A protein surface that mixes oily and polar side chains poses a chemical problem: a binder gains by covering the oily groups, but pays for every charge or amide it cuts off from water without supplying a partner. The site considered here, on a GntR family transcriptional regulator from Peptococcus, was such a surface, largely helical, with leucine, isoleucine and methionine lying among asparagine, glutamine and glutamate.

The target sequence was: MILIDQRSRVPIYEQIQENFEMLVLTGALKRDEQLPGVRTLAKELAINPNTIAKAYQLMEVAGIIYSLPGRGSFIALTADELRQRHRPQALQKFREVTFHLKEVGVAETEARAEVSRIYASPSEGRDKNDSRSESDEKI

The starting binder was a nanobody (VHH) with the sequence: EVQLVESGGGQVETGGSLRLSCQASGSISEFKMLAWFRQRPGKEREFVATILNIGNYKTYGSSVKGRFTISRDNAKSTVYLQMNSLKPEDTAVYYCYARGKYYHSWGQGTQVTVSS

The two are predicted to dock like this:
């Protein structure tokens, strides 16, 4: 059974796009890999095929995927390219939240501690036994 | 912050089967992605299989498709990798991976060795 967040204001087609982008960012889908067909994914998710088709259409307009007639849809970007696309938006959101922290009286040292706590977790696919920080950046 | 511990690795003959388990210290139902990766000797860590929270959508790396199956049991906070028709090239350390909205976690790995 598929559990869609019925209280979410995020449209289902945006949720689908976010999930595929996550697959690309983690390396689970690589450039030129094929996405599941619209009907196949719709059946697996128990979601209207038109919703899947809309998600694919929007991803194609955004340049995240490309389609080959009769062959299907494929990932257009590497993880690095997708990261570069998202960096400006992520940094803008961070600035907005940081301004609000300042307005509500969070000390700079407290804000920095929160950032340090988040970055302490290996985010790039290596555990704590990997002492090379350079290897962390490939994820 | 969720901890992941893999188990079920070991040595097996070519053509054999193993089932890996990944026990989470907390609920796995809120993760957007649960996955297995592996690192073969002298190689970079590579994707093996994933199961998304949305619709239990699953996808597999090309070298394991048709032979491996990912699954999960939310009640037991456990992710599984059923590995069938094992080949010597499947010899690797296998890592469990979980990704939520704001964080991700890696397991410490379990060794799988497939002998000729």
């Amino acid at each position: 059974m598929i559990l869609i967040d019925q209280r979410s204001r995020v449209p289902i087609y945006e949720q689908i796009q976010e999930n595929f982008e996550m697959l690309v960012l983690t390396g689970a889908l690589k450039r030129d890999e094929q996405l599941p067909g619209v009907r196949t994914l719709a059946k697996e998710l128990a979601i209207n095929p038109n919703t899947i088709a809309k998600a694919y259409q929007l991803m194609e307009v955004a340049g995240i995927i490309y389609s080959l007639p009769g062959r299907g849809s494929f990932i257009a970007l590497t993880a690095d390219e997708l990261r570069q696309r998202h960096r400006p938006q992520a940094l803008q959101k961070f600035r907005e939240v940081t301004f609000h922290l300042k307005e509500v009286g969070v000390a700079e040292t407290e804000a920095r501690a929160e950032v340090s706590r988040i970055y302490a977790s290996p985010s790039e696919g290596r555990d704590k036994n990997d002492s090379r920080s350079e290897s962390d950046e490939k994820i | 912050e969720v901890q992941l511990v893999e188990s079920g690795g070991g040595q097996v003959e070519t053509g054999g089967s193993l089932r890996l388990s990944c026990q989470a210290s907390g609920s796995i139902s809120e993760f957007k992605m649960l996955a297995w990766f592996r690192q073969r000797p002298g190689k970079e860590r590579e994707f093996v299989a994933t199961i998304l929270n949305i619709g239990n959508y699953k996808t597999y790396g090309s070298s394991v498709k048709g032979r491996f199956t990912i699954s999960r049991d939310n009640a037991k906070s456990t992710v599984y990798l059923q590995m069938n028709s094992l080949k010597p090239e499947d010899t690797a350390v296998y890592y469990c991976y979980a990704r939520g909205k704001y964080y991700h976690s890696w397991g410490q790995g379990t060794q799988v060795t497939v002998s000729s």

Residues are numbered sequentially along each chain, not by an antibody scheme. Every gain, loss and unchanged result below was a computational estimate, and the structures too were computed rather than measured.

In the starting model, the binder's CDR2 loop set Leu52 against target Asn19 and Leu23, Ile54 against target Ile4, Asn19 and Leu45, and Tyr57 against target Pro36 and Leu41. Lys32 and Met33 of CDR1 and Arg99 of CDR3 gathered around target Met22. A script chose the swaps, and each candidate was built on and compared with the template, the best design up to that point.

## Candidate 1: Leu52Val

Leu52Val, in CDR2, was predicted to be harmful. The leucine had rested against target Asn19 and Leu23, and with valine the binder could not be placed reliably. Valine is also hydrophobic, but it is shorter and branches next to the backbone, so it may have lacked the reach for this helix.

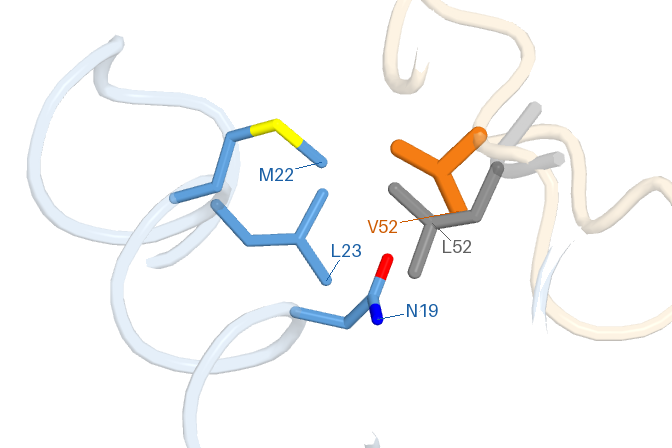
The Leu52Val swap, with the old side chain in gray, the new one in orange, and target Asn19, Met22 and Leu23 in blue. In every panel, a dashed line is a polar contact in that particular model; the text counts only contacts that most of the models share.

## Candidate 2: Gly55Asp

The CDR2 swap Gly55Asp was predicted to be very harmful. Glycine had only grazed target Glu44 and Leu45, and the variant gave no dependable model of the complex. A carboxylate here would plausibly be repelled by the glutamate and poorly solvated beside the leucine, although the loss of glycine's flexibility could not be separated from these effects.

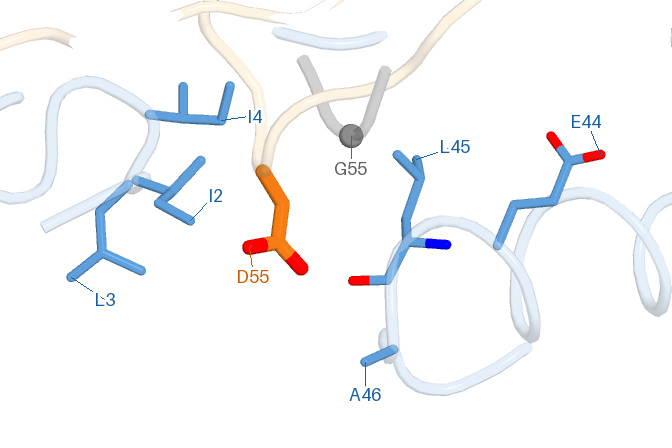
Gly55Asp, shown with target residues including Ile2, Ile4, Glu44 and Leu45.

## Candidate 3: Ile54Val

Shortening a CDR2 side chain with Ile54Val was predicted to be harmless. Isoleucine had touched target Ile4, Asn19 and Leu45, whereas valine kept only Leu45. The lost contacts apparently contributed little in this arrangement, but nothing was gained, and the template kept its isoleucine.

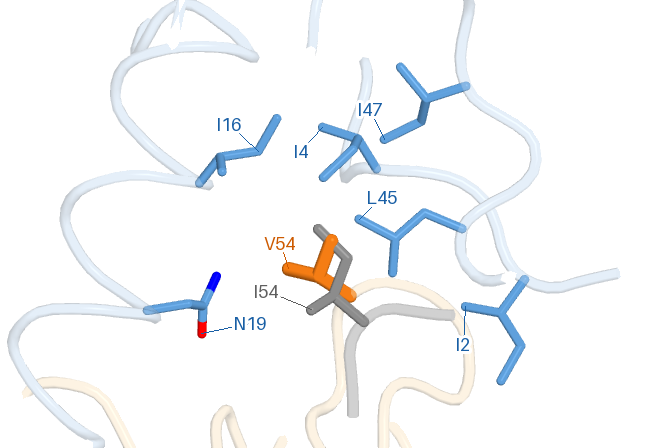
Ile54Val among target Ile4, Ile16, Asn19, Leu45 and Ile47.

## Candidate 4: Tyr57Phe

For Tyr57Phe, also in CDR2, the predicted effect was neutral. Phenylalanine preserved the tyrosine's contacts with target Pro36 and Leu41 and added target Leu23. The hydroxyl therefore seemed dispensable, as might be expected among nonpolar neighbours. The added contact brought no clear benefit, and the swap was not kept.

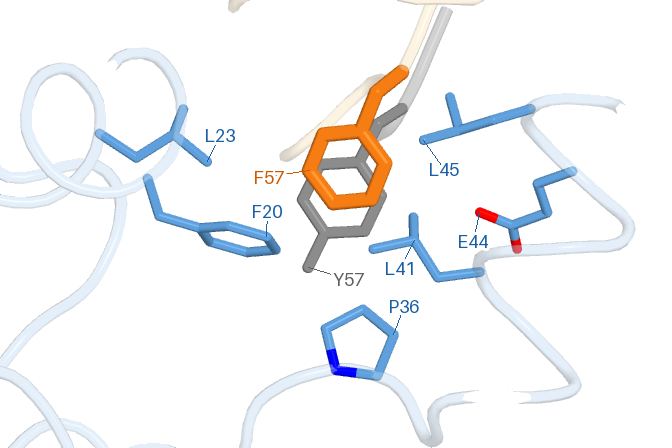
Tyr57Phe beside target Leu23, Pro36, Leu41 and Leu45.

## Candidate 5: Tyr57Val + Arg99Gly

Together, Tyr57Val + Arg99Gly were predicted to be severely harmful. The first swap removed the CDR2 ring from target Pro36 and Leu41, and the second deleted a CDR3 side chain that had leaned on target Met22. No trustworthy binding arrangement remained. Lost packing in two places was a likely cause, but the blame could not be divided.

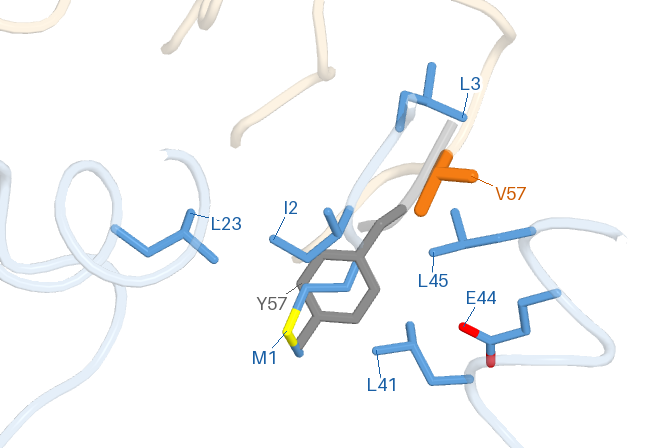
The Tyr57Val swap, with target Leu23, Leu41, Glu44 and Leu45.

## Candidate 6: Gly55Leu

Gly55Leu was predicted to be harmless. Where glycine had scarcely met target Glu44 and Leu45, leucine settled against Leu45, and the binder moved on the target. The position could evidently accept a nonpolar side chain, which suggested that aspartate's trouble had been its charge. The template was unchanged.

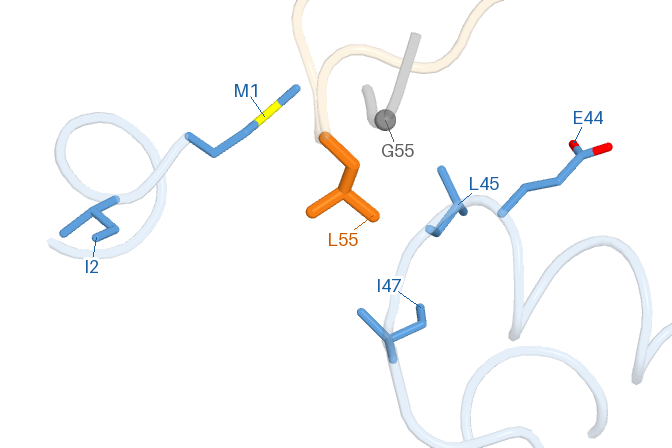
Gly55Leu near target Ile2, Glu44, Leu45 and Ile47.

## Candidate 7: Leu52Arg + Tyr97Arg

The prediction for Leu52Arg + Tyr97Arg was strongly harmful. Binder Leu52 had contacted target Asn19 and Leu23, while Tyr97 of CDR3 had only brushed target Thr26. With both arginines present, the binder's placement became uncertain. Burying a charge against target Leu23 would probably be costly, though this pair could not show which arginine was responsible.

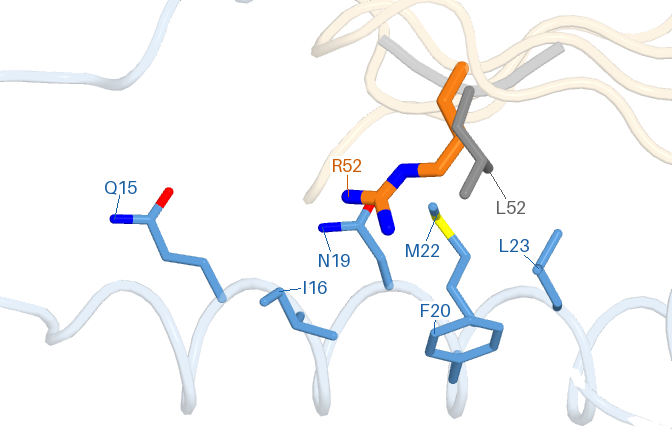
Leu52Arg laid onto the template's pose, with target Asn19, Phe20, Met22 and Leu23.

## Candidate 8: Gly55Phe

An aromatic swap, Gly55Phe, made little predicted difference. The ring replaced glycine's faint contacts with packing against target Leu45, and elsewhere binder His104 picked up target Ser121. As with leucine, covering Leu45 did not appear sufficient for a gain, so the starting design remained the template.

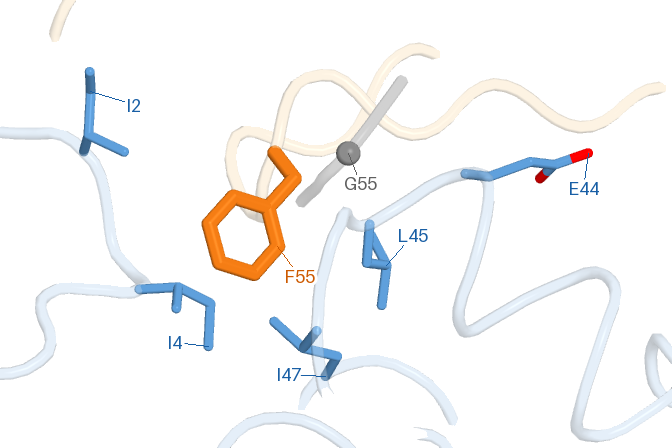
Gly55Phe with target Ile2, Ile4, Glu44, Leu45 and Ile47.

## Candidate 9: Thr50Ser + Tyr97Asp

Thr50Ser + Tyr97Asp was predicted to be harmful. Thr50 of CDR2 had lain at the fringe of target Leu23 and Ala28, and Tyr97 of CDR3 at the fringe of target Thr26. The variant could not be positioned with confidence, a result these marginal contacts did not explain. The new charge or weaker support for the binder's own loops might have contributed, but neither swap was tested alone.

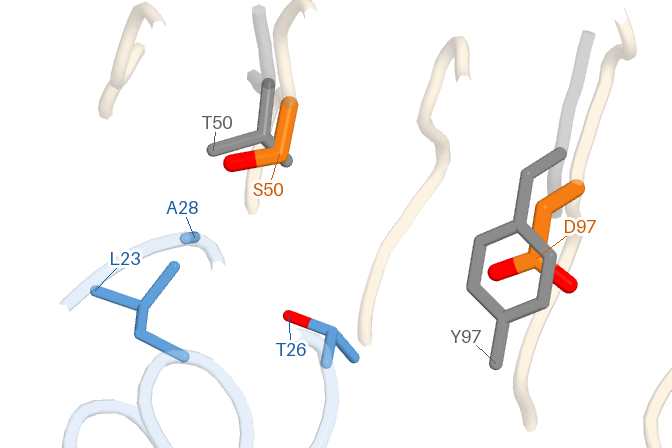
Thr50Ser + Tyr97Asp, drawn with target Leu23, Thr26 and Ala28.

## Candidate 10: Asn53Lys + Gly55Tyr

The CDR2 pair Asn53Lys + Gly55Tyr was predicted to be helpful, and this candidate became the template. Binder position 53 made no consistent target contact as either asparagine or lysine. Tyr55 went beyond glycine's light touch to lie against target Leu45 and Ile47. The binder also reseated itself, so that its Ile54 gained target Gln15 while its Tyr57 left target Pro36.

Broader coverage of the nonpolar patch was a reasonable explanation. However, phenylalanine at position 55 had been neutral, and Lys53 could have influenced the loop indirectly, so the credit belonged to the pair.

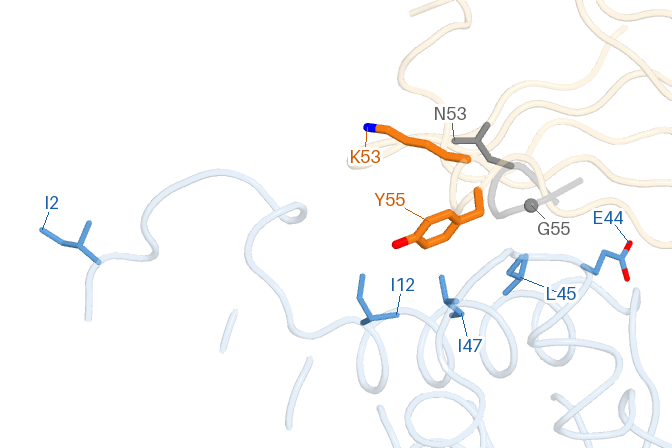
Asn53Lys + Gly55Tyr, with target Ile2, Ile12, Glu44, Leu45 and Ile47.

## Candidate 11: Ile54Arg

On the new template, Ile54Arg was predicted to be highly harmful. The isoleucine now sat against target Gln15, Ile16 and Asn19, and arginine left no credible bound arrangement. Although the two amides could in principle accept hydrogen bonds, a long charged side chain was probably hard to accommodate over the nonpolar Ile16.

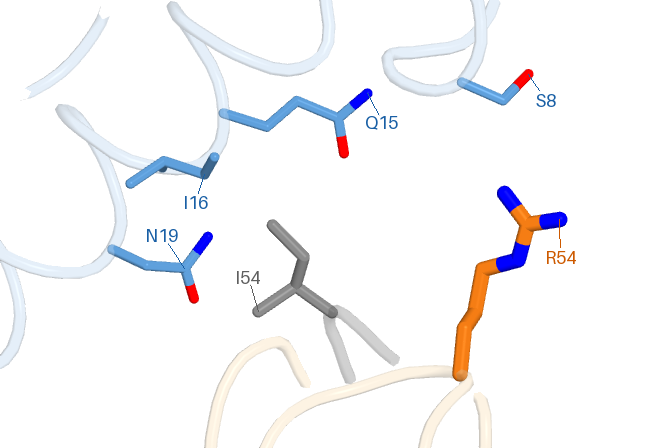
Ile54Arg superimposed on the template's pose, with target Ser8, Gln15, Ile16 and Asn19.

## Candidate 12: Tyr102Val

In CDR3, Tyr102Val was predicted to be helpful and was carried forward. Tyrosine had made only glancing contact with target Ile118, whereas the smaller valine nestled against it. A compact aliphatic group may simply have fitted this isoleucine better than a long ring with a polar tip.

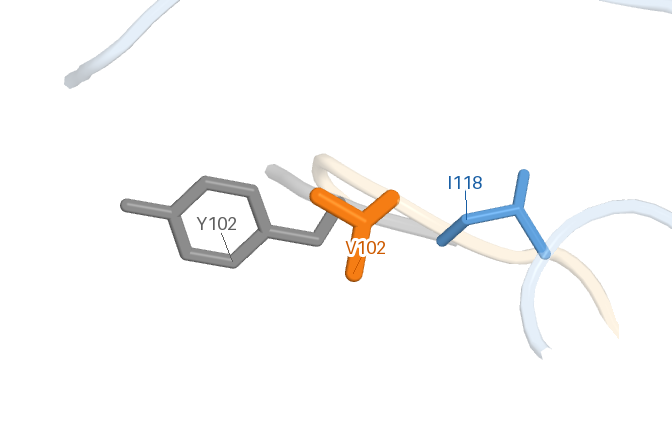
Tyr102Val next to target Ile118.

## Candidate 13: Tyr55Gly + Arg99Tyr

Combining Tyr55Gly + Arg99Tyr was predicted to be very harmful. In the current template, binder Tyr55 touched target Ile2, Ile4, Leu45 and Ile47, and binder Arg99 lay against target Met22 and Thr26. The variant yielded no reliable complex. Returning to glycine presumably uncovered the hydrophobic cluster, and a rigid ring may have substituted poorly for flexible arginine, but their separate effects were unknown.

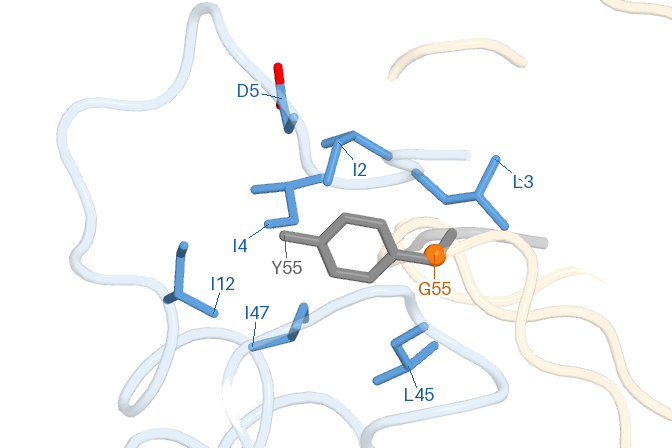
The Tyr55Gly swap amid target Ile2, Ile4, Leu45 and Ile47.

## Candidate 14: Lys32Tyr

Lys32Tyr, in CDR1, was predicted to be severely harmful. Tyrosine still contacted target Met22, as lysine had, but the binder changed position and its Val102 lost target Ile118. The bulky ring may have preserved the local contact at the expense of the fit elsewhere, which shows why a swap must be judged across the whole interface.

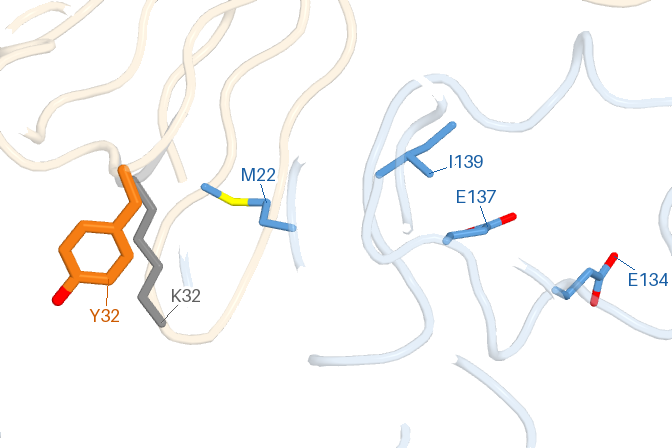
Lys32Tyr with target Met22, Glu134, Glu137 and Ile139.

## Candidate 15: Ile54Phe

Ile54Phe was predicted to be very helpful and entered the template. Phenylalanine retained the isoleucine's contacts with target Gln15, Ile16 and Asn19 and also reached target Ile47. Its broad, uncharged ring probably bridged the helix and the loop bearing Ile47. This reading agreed with the other swaps at this position: valine had added no reach and was neutral on the starting design, while arginine had offered length but carried a charge.

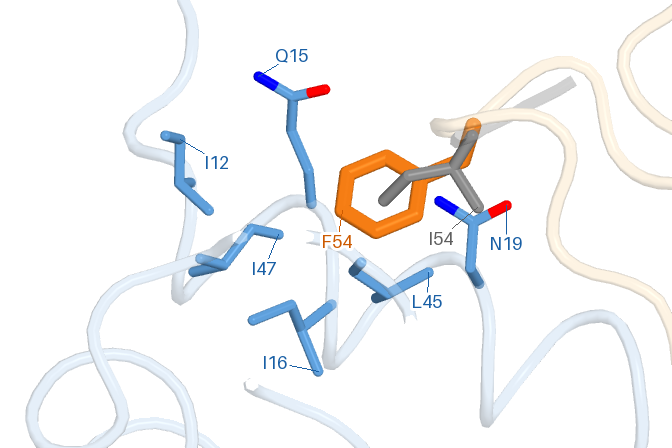
Ile54Phe surrounded by target Gln15, Ile16, Asn19, Leu45 and Ile47.

## Candidate 16: Tyr57Ser

A harmful effect was predicted for Tyr57Ser. The tyrosine had been lying across target Leu41, Glu44 and Leu45, whereas serine hardly reached Leu45, and the binder's seating changed. Serine kept a hydroxyl and lost the ring, the converse of the harmless phenylalanine swap, so the ring appeared to be the useful part.

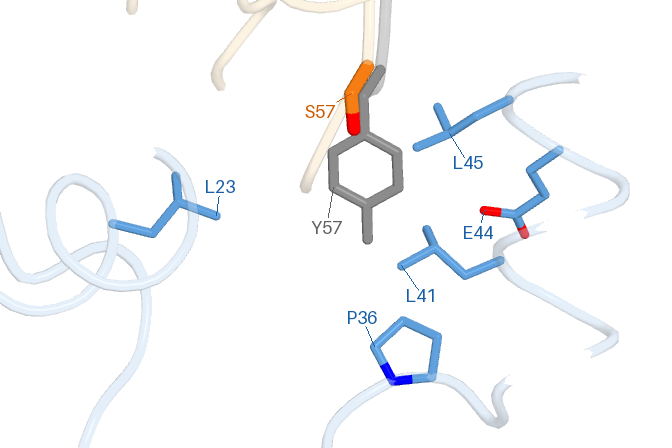
Tyr57Ser beside target Pro36, Leu41, Glu44 and Leu45.

## Candidate 17: Leu52Arg

On its own, Leu52Arg was predicted to be strongly harmful. Leucine had fitted against target Asn19, Met22 and Leu23, and with arginine no convincing placement emerged. This swap was thus enough for a large loss without Tyr97Arg, at least on this template, probably because the largely nonpolar spot offered no partner for its charge.

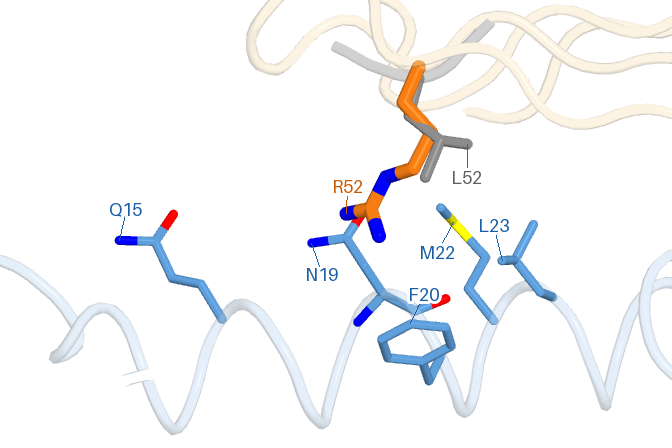
Leu52Arg overlaid on the template's pose, with target Asn19, Phe20, Met22 and Leu23.

## The resulting design

The best design overall was candidate 15, which carried Asn53Lys + Ile54Phe + Gly55Tyr + Tyr102Val. It was predicted to be far better than the start, and its interface was modelled with confidence.

Its sequence was: EVQLVESGGGQVETGGSLRLSCQASGSISEFKMLAWFRQRPGKEREFVATILKFYNYKTYGSSVKGRFTISRDNAKSTVYLQMNSLKPEDTAVYYCYARGKVYHSWGQGTQVTVSS

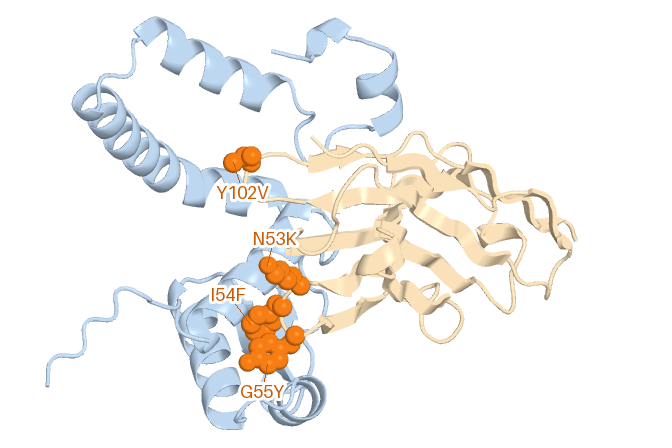
The whole final complex, with the target in pale blue, the binder in pale orange and the side chains that differ from the start as orange spheres.

## What the target asked of a binder

The predictions favored a hydrophobic, aromatic CDR2 face. Binder position 52 was best served by leucine against target Asn19, Met22 and Leu23, and position 54 by phenylalanine spanning target Gln15, Ile16, Asn19 and Ile47. Tyrosine at 55 covered target Leu45 and Ile47, though its benefit was seen only alongside binder Lys53. Position 57 favored an aromatic ring near target Leu41, with the hydroxyl apparently optional.

Beyond CDR2, the models favored a compact valine at binder position 102, although its contact with target Ile118 was not among those seen in the final model. Binder Lys32, Met33, Tyr97 and Arg99 remained around target Met22 and Thr26. Of these four, only Lys32 was changed alone, so the needs of the others were less certain.

The predictions argued against arginine at binder position 52 or 54, aspartate at 55, smaller side chains such as valine at 52 or serine at 57, and tyrosine at 32. Extra bulk was favored only where it seemed to extend the packing without disturbing the rest of the fit.